A binder for this site on an agglutinin domain-containing protein from Camellia sinensis must reconcile two kinds of chemistry. Aromatic and aliphatic side chains lie among acidic and basic ones on a surface of strands and loops, so covering the nonpolar groups means accommodating the charges beside them. All structures here, and every gain, loss or neutral effect, are computed rather than measured.

Target sequence: MSSGVGETVLFKSVFTDKYVRPINKRTPPNDPKNERLLADGKGGTHMCLVKPHTGIDMFHIKSQETNKYWQVKSARDGWITADADANSDDGTLFDIEYFVAPVTTATAGTTTTVRLRHHYLQRYVCLCKDGDDLCLRALSDSIDKDSKDVFVCEKFQ

Starting binder sequence: QRTELDAIVEQIVFLIAAIILSNPDIDPNGVLIVVTFDKDGDIYIYPLKLSADDDFVRIHVFKQIIDKDGEVTPLEDVRTYKFRKEKR

Predicted starting complex, target first:
Amino acid sequence: MSSGVGETVLFKSVFTDKYVRPINKRTPPNDPKNERLLADGKGGTHMCLVKPHTGIDMFHIKSQETNKYWQVKSARDGWITADADANSDDGTLFDIEYFVAPVTTATAGTTTTVRLRHHYLQRYVCLCKDGDDLCLRALSDSIDKDSKDVFVCEKFQ
Amino acid sequence: QRTELDAIVEQIVFLIAAIILSNPDIDPNGVLIVVTFDKDGDIYIYPLKLSADDDFVRIHVFKQIIDKDGEVTPLEDVRTYKFRKEKR
Repeated sequence: MSSGVGETVLFKSVFTDKYVRPINKRTPPNDPKNERLLADGKGGTHMCLVKPHTGIDMFHIKSQETNKYWQVKSARDGWITADADANSDDGTLFDIEYFVAPVTTATAGTTTTVRLRHHYLQRYVCLCKDGDDLCLRALSDSIDKDSKDVFVCEKFQ
Repeated sequence: QRTELDAIVEQIVFLIAAIILSNPDIDPNGVLIVVTFDKDGDIYIYPLKLSADDDFVRIHVFKQIIDKDGEVTPLEDVRTYKFRKEKR
């Protein structure tokens, strides 16, 4: 019954041409930005797409570094953090919408282009500026006109 | 659990989606079956169930294996690919 480990991928923002990674630990340890996902990296963090026990077109997304799931803890602000210990249906599920004509990068392996949507909130994962950081946020139910909600999904061997 | 054969099935899924999305006269509903063979004599059967609503084309991938000894696995639900239609 285990879904097992699915694809391991890197996400790269079409908008910044930079990889998604968690924020490095900040001081103080209680900083609300800790564990948020940024699209500013020259390299990225490998993410595991985990098939849920229910639903067939949805995924949990897990950081390979920390073994923690992506979640939205607060519907009010929609910031996405990679800090959930458990995969729940209401906080950690994402829909994937594929583009037919993917943006091709010169990398090894297969790439796809996607939009991600927080399933429970029905909001797209989009880049949103908070101070100097471009963080992932589930804020809008509408497609972003500047493609801040578009990512290249690079499979890793 | 992914193999090289699963990767080619994904490529076929994207090709089918491209054909459906660019050809409005094609019925987006139906079943296509992809059959592949591995080096050990196993037969991989991938039924692809096509459907569409106003917003999306969906391609639901199933898998079944007939091994070299003729043993047949249960039909397995692999994943669904969802492709957003362009709105005008």

The 88-residue minibinder engages mainly through its first helix and its third and fourth strands. Its Thr80 and Lys82 form backbone hydrogen bonds with target Ile56 and Tyr98. Its Phe14, Leu21, Tyr81 and Phe83 cover the region around target Tyr98 and Val100, with salt bridges nearby.

## Design 1: F83E

With F83E, in the fourth strand, the design is predicted to bind far worse. The original phenylalanine rests against target Tyr98 and Val100, whereas the glutamate variant cannot be placed reliably on the target. A carboxylate is costly to remove from water and probably suits this largely nonpolar patch poorly.

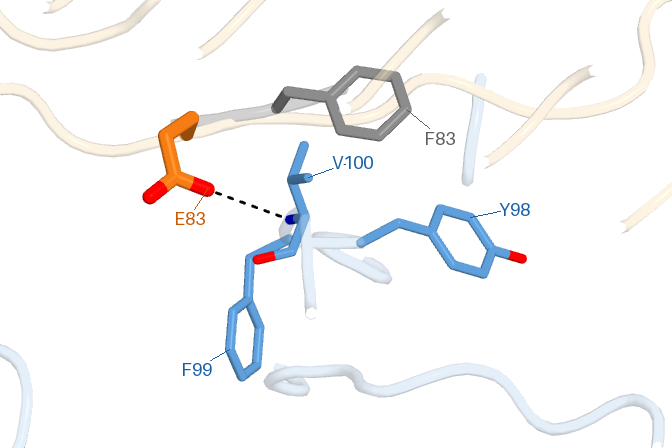
F83E beside target Tyr98, Phe99 and Val100, with the old side chain gray, the new one orange and target residues blue. Each close-up shows one of several predicted models, with close polar atoms joined by dashes; the text counts only contacts that most of the models share.

## Design 2: F14W

The helix substitution F14W comes out far behind in the prediction. Binder Phe14 lies against target Tyr98 and Thr112, and tryptophan keeps both while also reaching Phe99 and Val100. More contact need not mean a better fit, and the larger ring may be hard to accommodate.

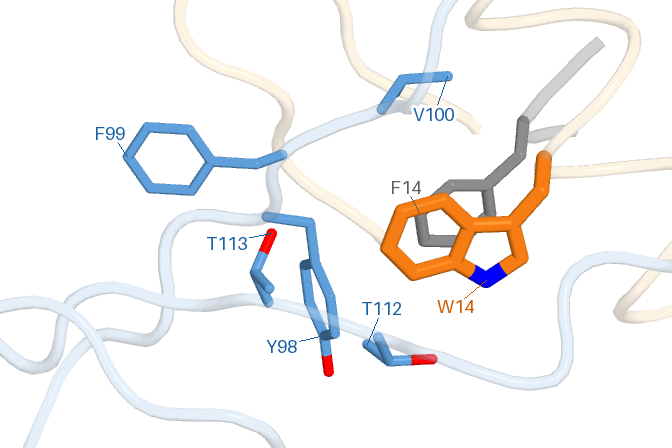
F14W with target Tyr98, Phe99, Val100 and Thr112.

## Design 3: E10T

E10T, also in the helix, is predicted to be tolerated, without gain, and is not kept. Binder Glu10 forms a salt bridge with target Lys155 but sits near the like charge of target Glu7. Threonine only grazes Lys155, so the lost attraction and the relieved repulsion may roughly cancel.

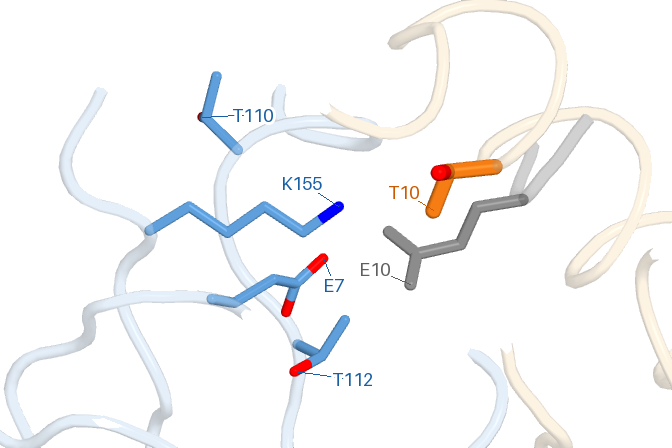
E10T with target Glu7, Thr110, Thr112 and Lys155.

## Design 4: F83Y

The modelled interface deteriorates with F83Y. Tyrosine retains the contacts with target Tyr98 and Val100 and adds Phe99, but binder Phe14 leaves target Tyr98 and Thr112 for Val100. The added hydroxyl seems to disturb how the two binder rings share this patch.

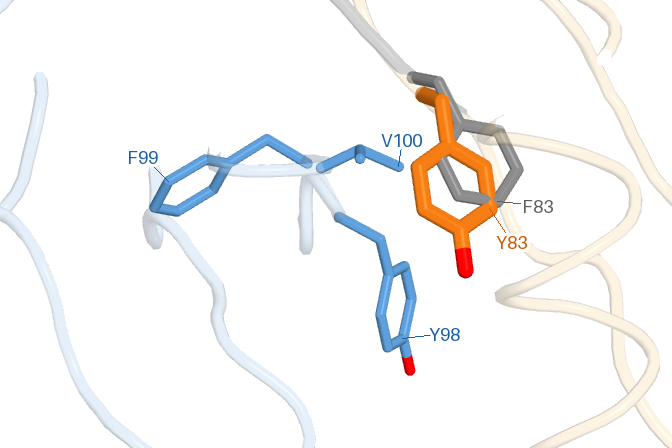
F83Y against target Tyr98, Phe99 and Val100.

## Design 5: R79L

R79L, in the fourth strand, is predicted to be advantageous and is carried forward in the best design so far. Arginine makes a salt bridge with target Glu7 and a hydrogen bond to target Tyr98. Leucine merely brushes Tyr98, while binder Thr80 gains a hydrogen bond to the backbone of target Ile56. The shorter, uncharged side chain may let the strand settle well enough to outweigh the lost polar bonds.

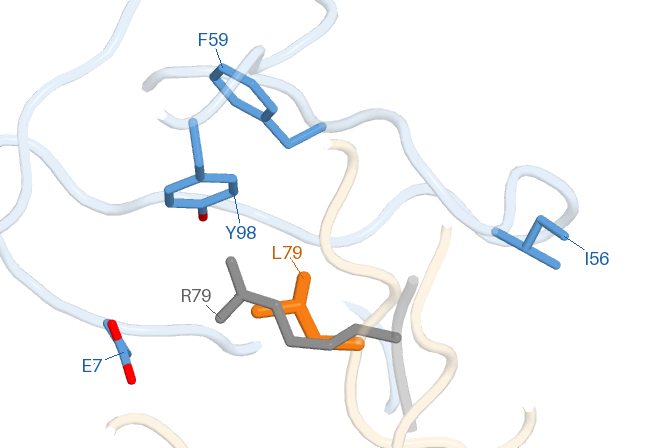
R79L among target Glu7, Ile56, Phe59 and Tyr98.

## Design 6: E10R

Adding E10R gives what is expected to be a weaker binder. The helix trades its salt bridge with target Lys155 for one with target Glu7, and the arginine lies against Lys155. The binder shifts: its Arg2 loses both of those residues, while its Glu4 bonds to target Thr8 and Lys155 and its Tyr81 to target Glu7. Since threonine is tolerated here, the long cation and the rearrangement are likelier causes than the missing glutamate.

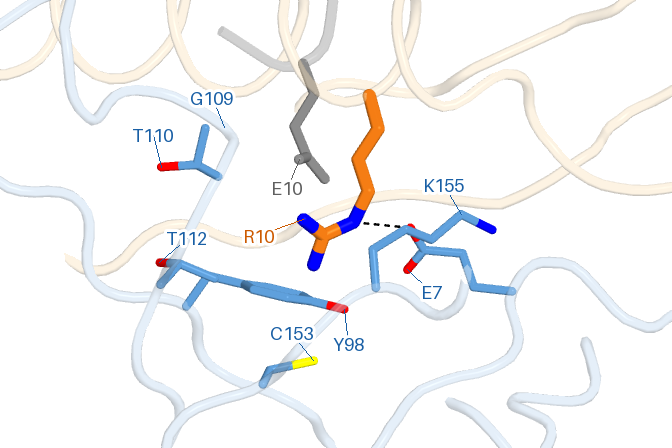
E10R with target Glu7, Tyr98, Thr112 and Lys155.

## Design 7: S22A

S22A leaves the prediction essentially unchanged and is not adopted. Neither serine nor alanine at this helix position makes lasting contact with the target, which probably explains the indifference.

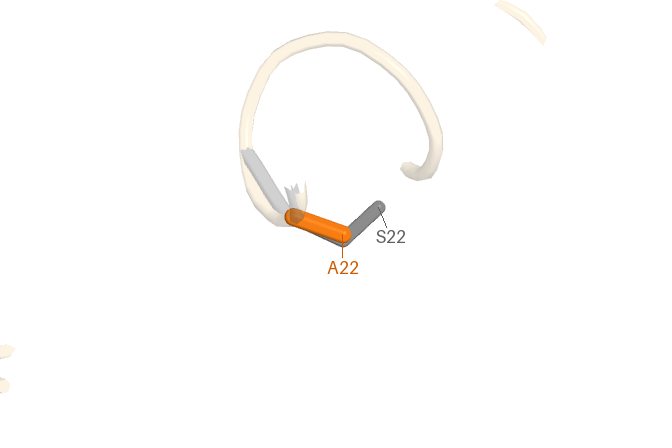
S22A, with no target residue near enough to be drawn.

## Design 8: L21G

The design bearing L21G is predicted to bind worse. Binder Leu21 leans on target Val100, and glycine has no side chain to do so. The cost plausibly reflects lost nonpolar contact, glycine's tendency to loosen a helix, or both.

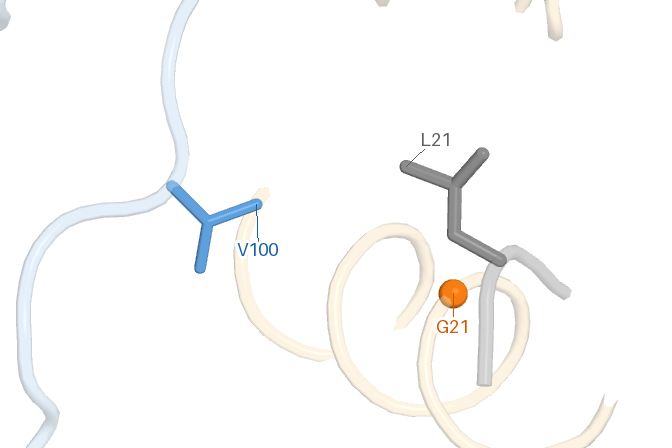
L21G beside target Val100.

## Design 9: F14W

Made alongside binder Leu79, F14W is predicted to be severely damaging. Tryptophan preserves the contacts with target Tyr98 and Thr112 and donates a hydrogen bond to the backbone of target Phe99. However, binder Thr80 loses its hydrogen bond to target Ile56, and binder Arg2 parts from target Lys155. Two poor results suggest that the bulkier ring fits badly, whatever local contacts it adds.

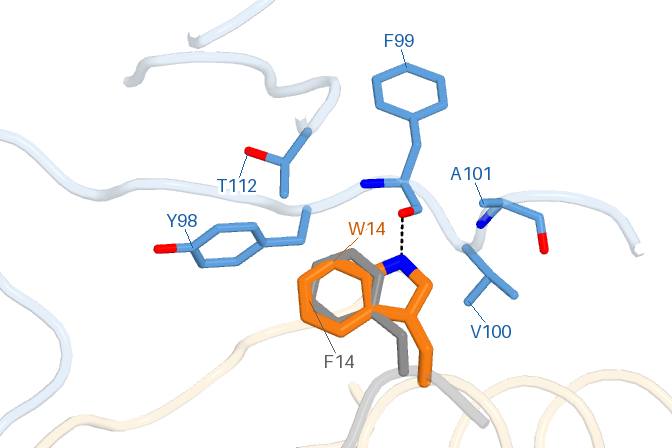
F14W with target Tyr98, Phe99, Val100, Ala101 and Thr112.

## Design 10: R2W

R2W, in the loop before the helix, comes out ahead in the prediction and joins R79L in the best design so far. Arginine pairs with target Glu7 but also presses its positive charge close to target Lys155. Tryptophan lies against both, presumably offering a broad surface without the repulsion. Along the helix, binder Glu10 gains a hydrogen bond to target Thr112, and binder Ala18 meets target Val100.

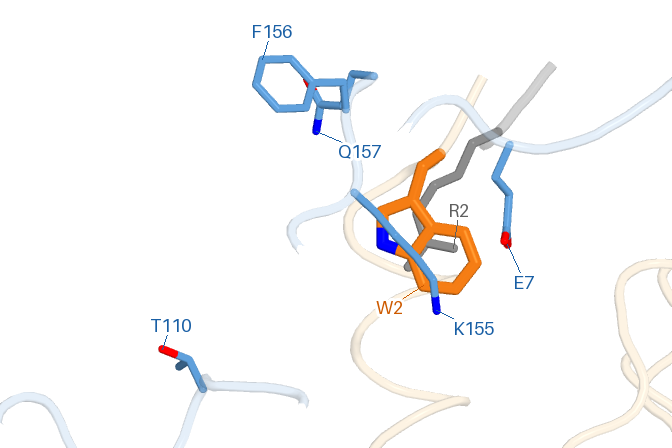
R2W near target Glu7, Lys155, Phe156 and Gln157.

## Design 11: L15A

The modelled interface holds about level with L15A, and leucine stays. Although this helix position adjoins binder Phe14, neither side chain engages the target steadily, so the trimmed atoms appear to matter little for recognition.

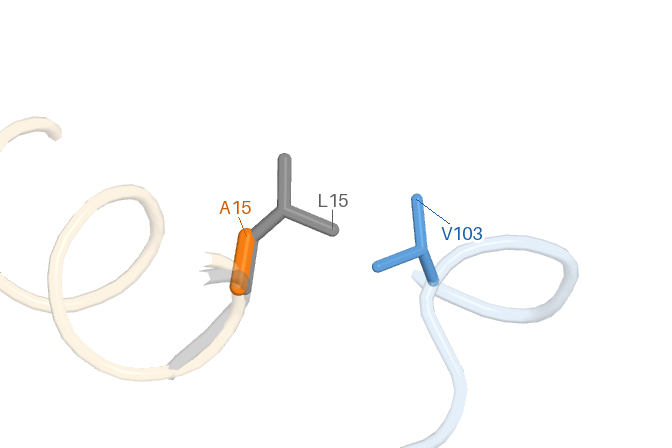
L15A with target Val103.

## Design 12: E4K

With E4K, early in the helix, the design is expected to be a much weaker binder. Glutamate only skims target Gln157, and lysine finds no stable partner, so the local contacts explain little. Elsewhere, binder Trp2 loses target Lys155, binder Glu10 its hydrogen bond to target Thr112, and binder Thr80 its contact with target Asp57. Reversing a charge in the vicinity of target Lys155 may unsettle this end of the helix.

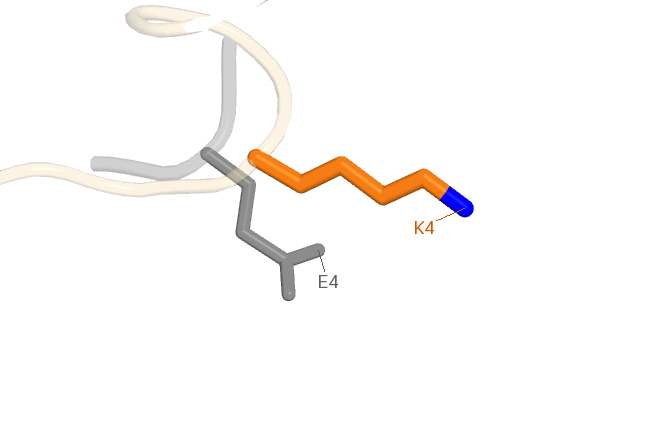
E4K, with the old binder laid onto the new pose and no target residue close enough to draw.

## Design 13: F83Y

In the presence of binder Trp2 and Leu79, F83Y comes out far behind in the prediction. Phenylalanine now touches target Tyr98, Phe99 and Val100, and tyrosine gives up Phe99. Binder Phe14 also loses target Thr112, and binder Ala18 loses target Val100. As in design 4, the hydroxyl on the strand appears to disturb the seating of the helix.

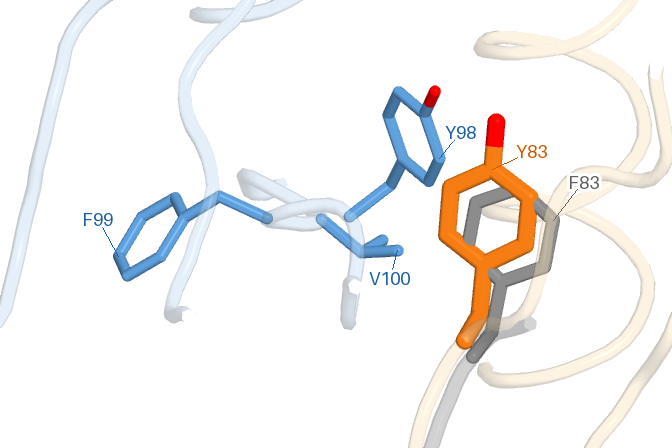
F83Y beside target Tyr98, Phe99 and Val100.

## Design 14: W2F

The modelled interface deteriorates sharply with W2F. Where tryptophan spans target Glu7 and Lys155, phenylalanine holds no steady contact, and the binder moves. Its Phe14 and Ala18 leave target Val100, and its Glu10 loses the bond to target Thr112. Binder Leu21 regains Val100 and binder Thr80 pairs backbones with target Ile56, evidently without compensating. Aromatic character alone seems insufficient, and the reach of the indole may be what counts.

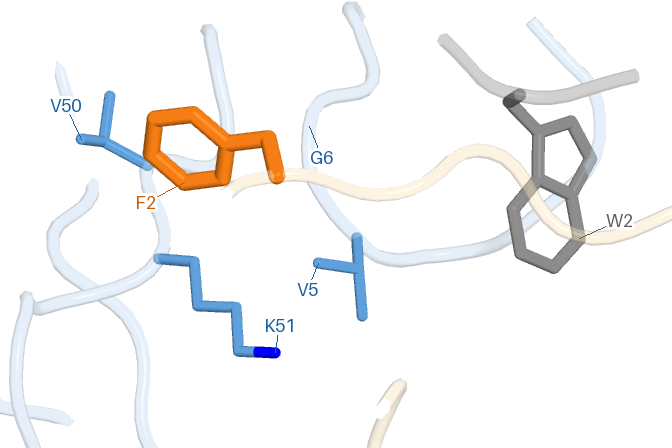
W2F, with the old binder laid onto the new pose, near target Val5, Gly6, Val50 and Lys51.

## Design 15: S22A

Applied to the binder carrying Trp2 and Leu79, S22A is predicted to be neutral and is left out. The position again has no persistent target partner with either side chain, so the serine hydroxyl looks dispensable.

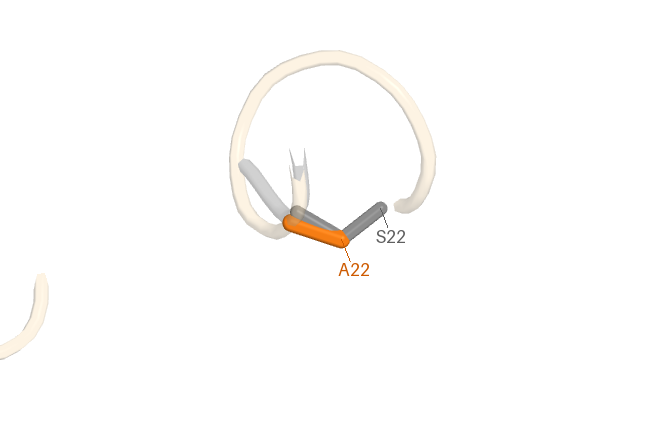
S22A, with no target residue within drawing distance.

## Design 16: D77E

D77E, in the fourth strand, is predicted to be highly damaging. Binder Asp77 holds target Lys51 through both a backbone hydrogen bond and a salt bridge. Glutamate loses both and rests against target Ile56 instead. Binder Glu10 also loses its bond to target Thr112, and binder Phe14 and Ala18 leave target Val100. With the charge unchanged, the extra methylene probably spoils the geometry.

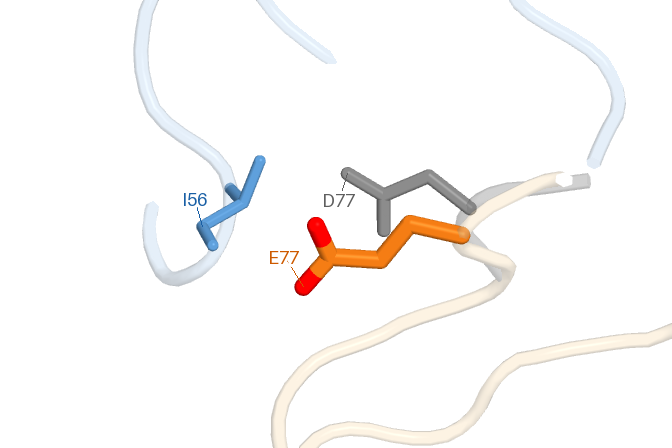
D77E beside target Ile56.

## What the target asks of a binder

The best design overall is design 10, R2W/R79L, which is predicted to bind far better than the start and has a confidently modelled interface.

Final binder sequence: QWTELDAIVEQIVFLIAAIILSNPDIDPNGVLIVVTFDKDGDIYIYPLKLSADDDFVRIHVFKQIIDKDGEVTPLEDVLTYKFRKEKR

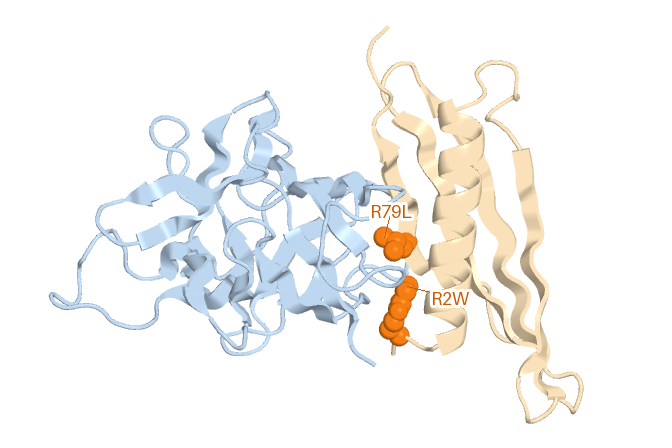
The final complex, with the target pale blue, the binder pale orange and the R2W/R79L side chains as orange spheres.

The predictions favor a closely fitted nonpolar center over target Tyr98, Phe99 and Val100, with phenylalanine at binder positions 14 and 83, supported by Ala18 and Tyr81. They also favor uncharged side chains at two flanking positions: Trp2 across target Glu7 and Lys155, and Leu79, which lies against target Phe59 in the final model.

Among polar contacts, the predictions prefer the short acid Asp77 opposite target Lys51. The final model also pairs binder Arg58 with target Asp57, binder Lys82 with target Asp57 and Asp95, binder Arg84 with target Glu97, and binder Thr80 with the backbone of target Ile56, though no substitution tests these.

On the binder, the predictions allow threonine at position 10, at least before Trp2 is introduced, and alanine at 15 or 22. They argue against a larger ring at 14, a hydroxyl or negative charge at 83, a smaller ring at 2, a longer acid at 77, glycine at 21, and positive charge at 4 or 10.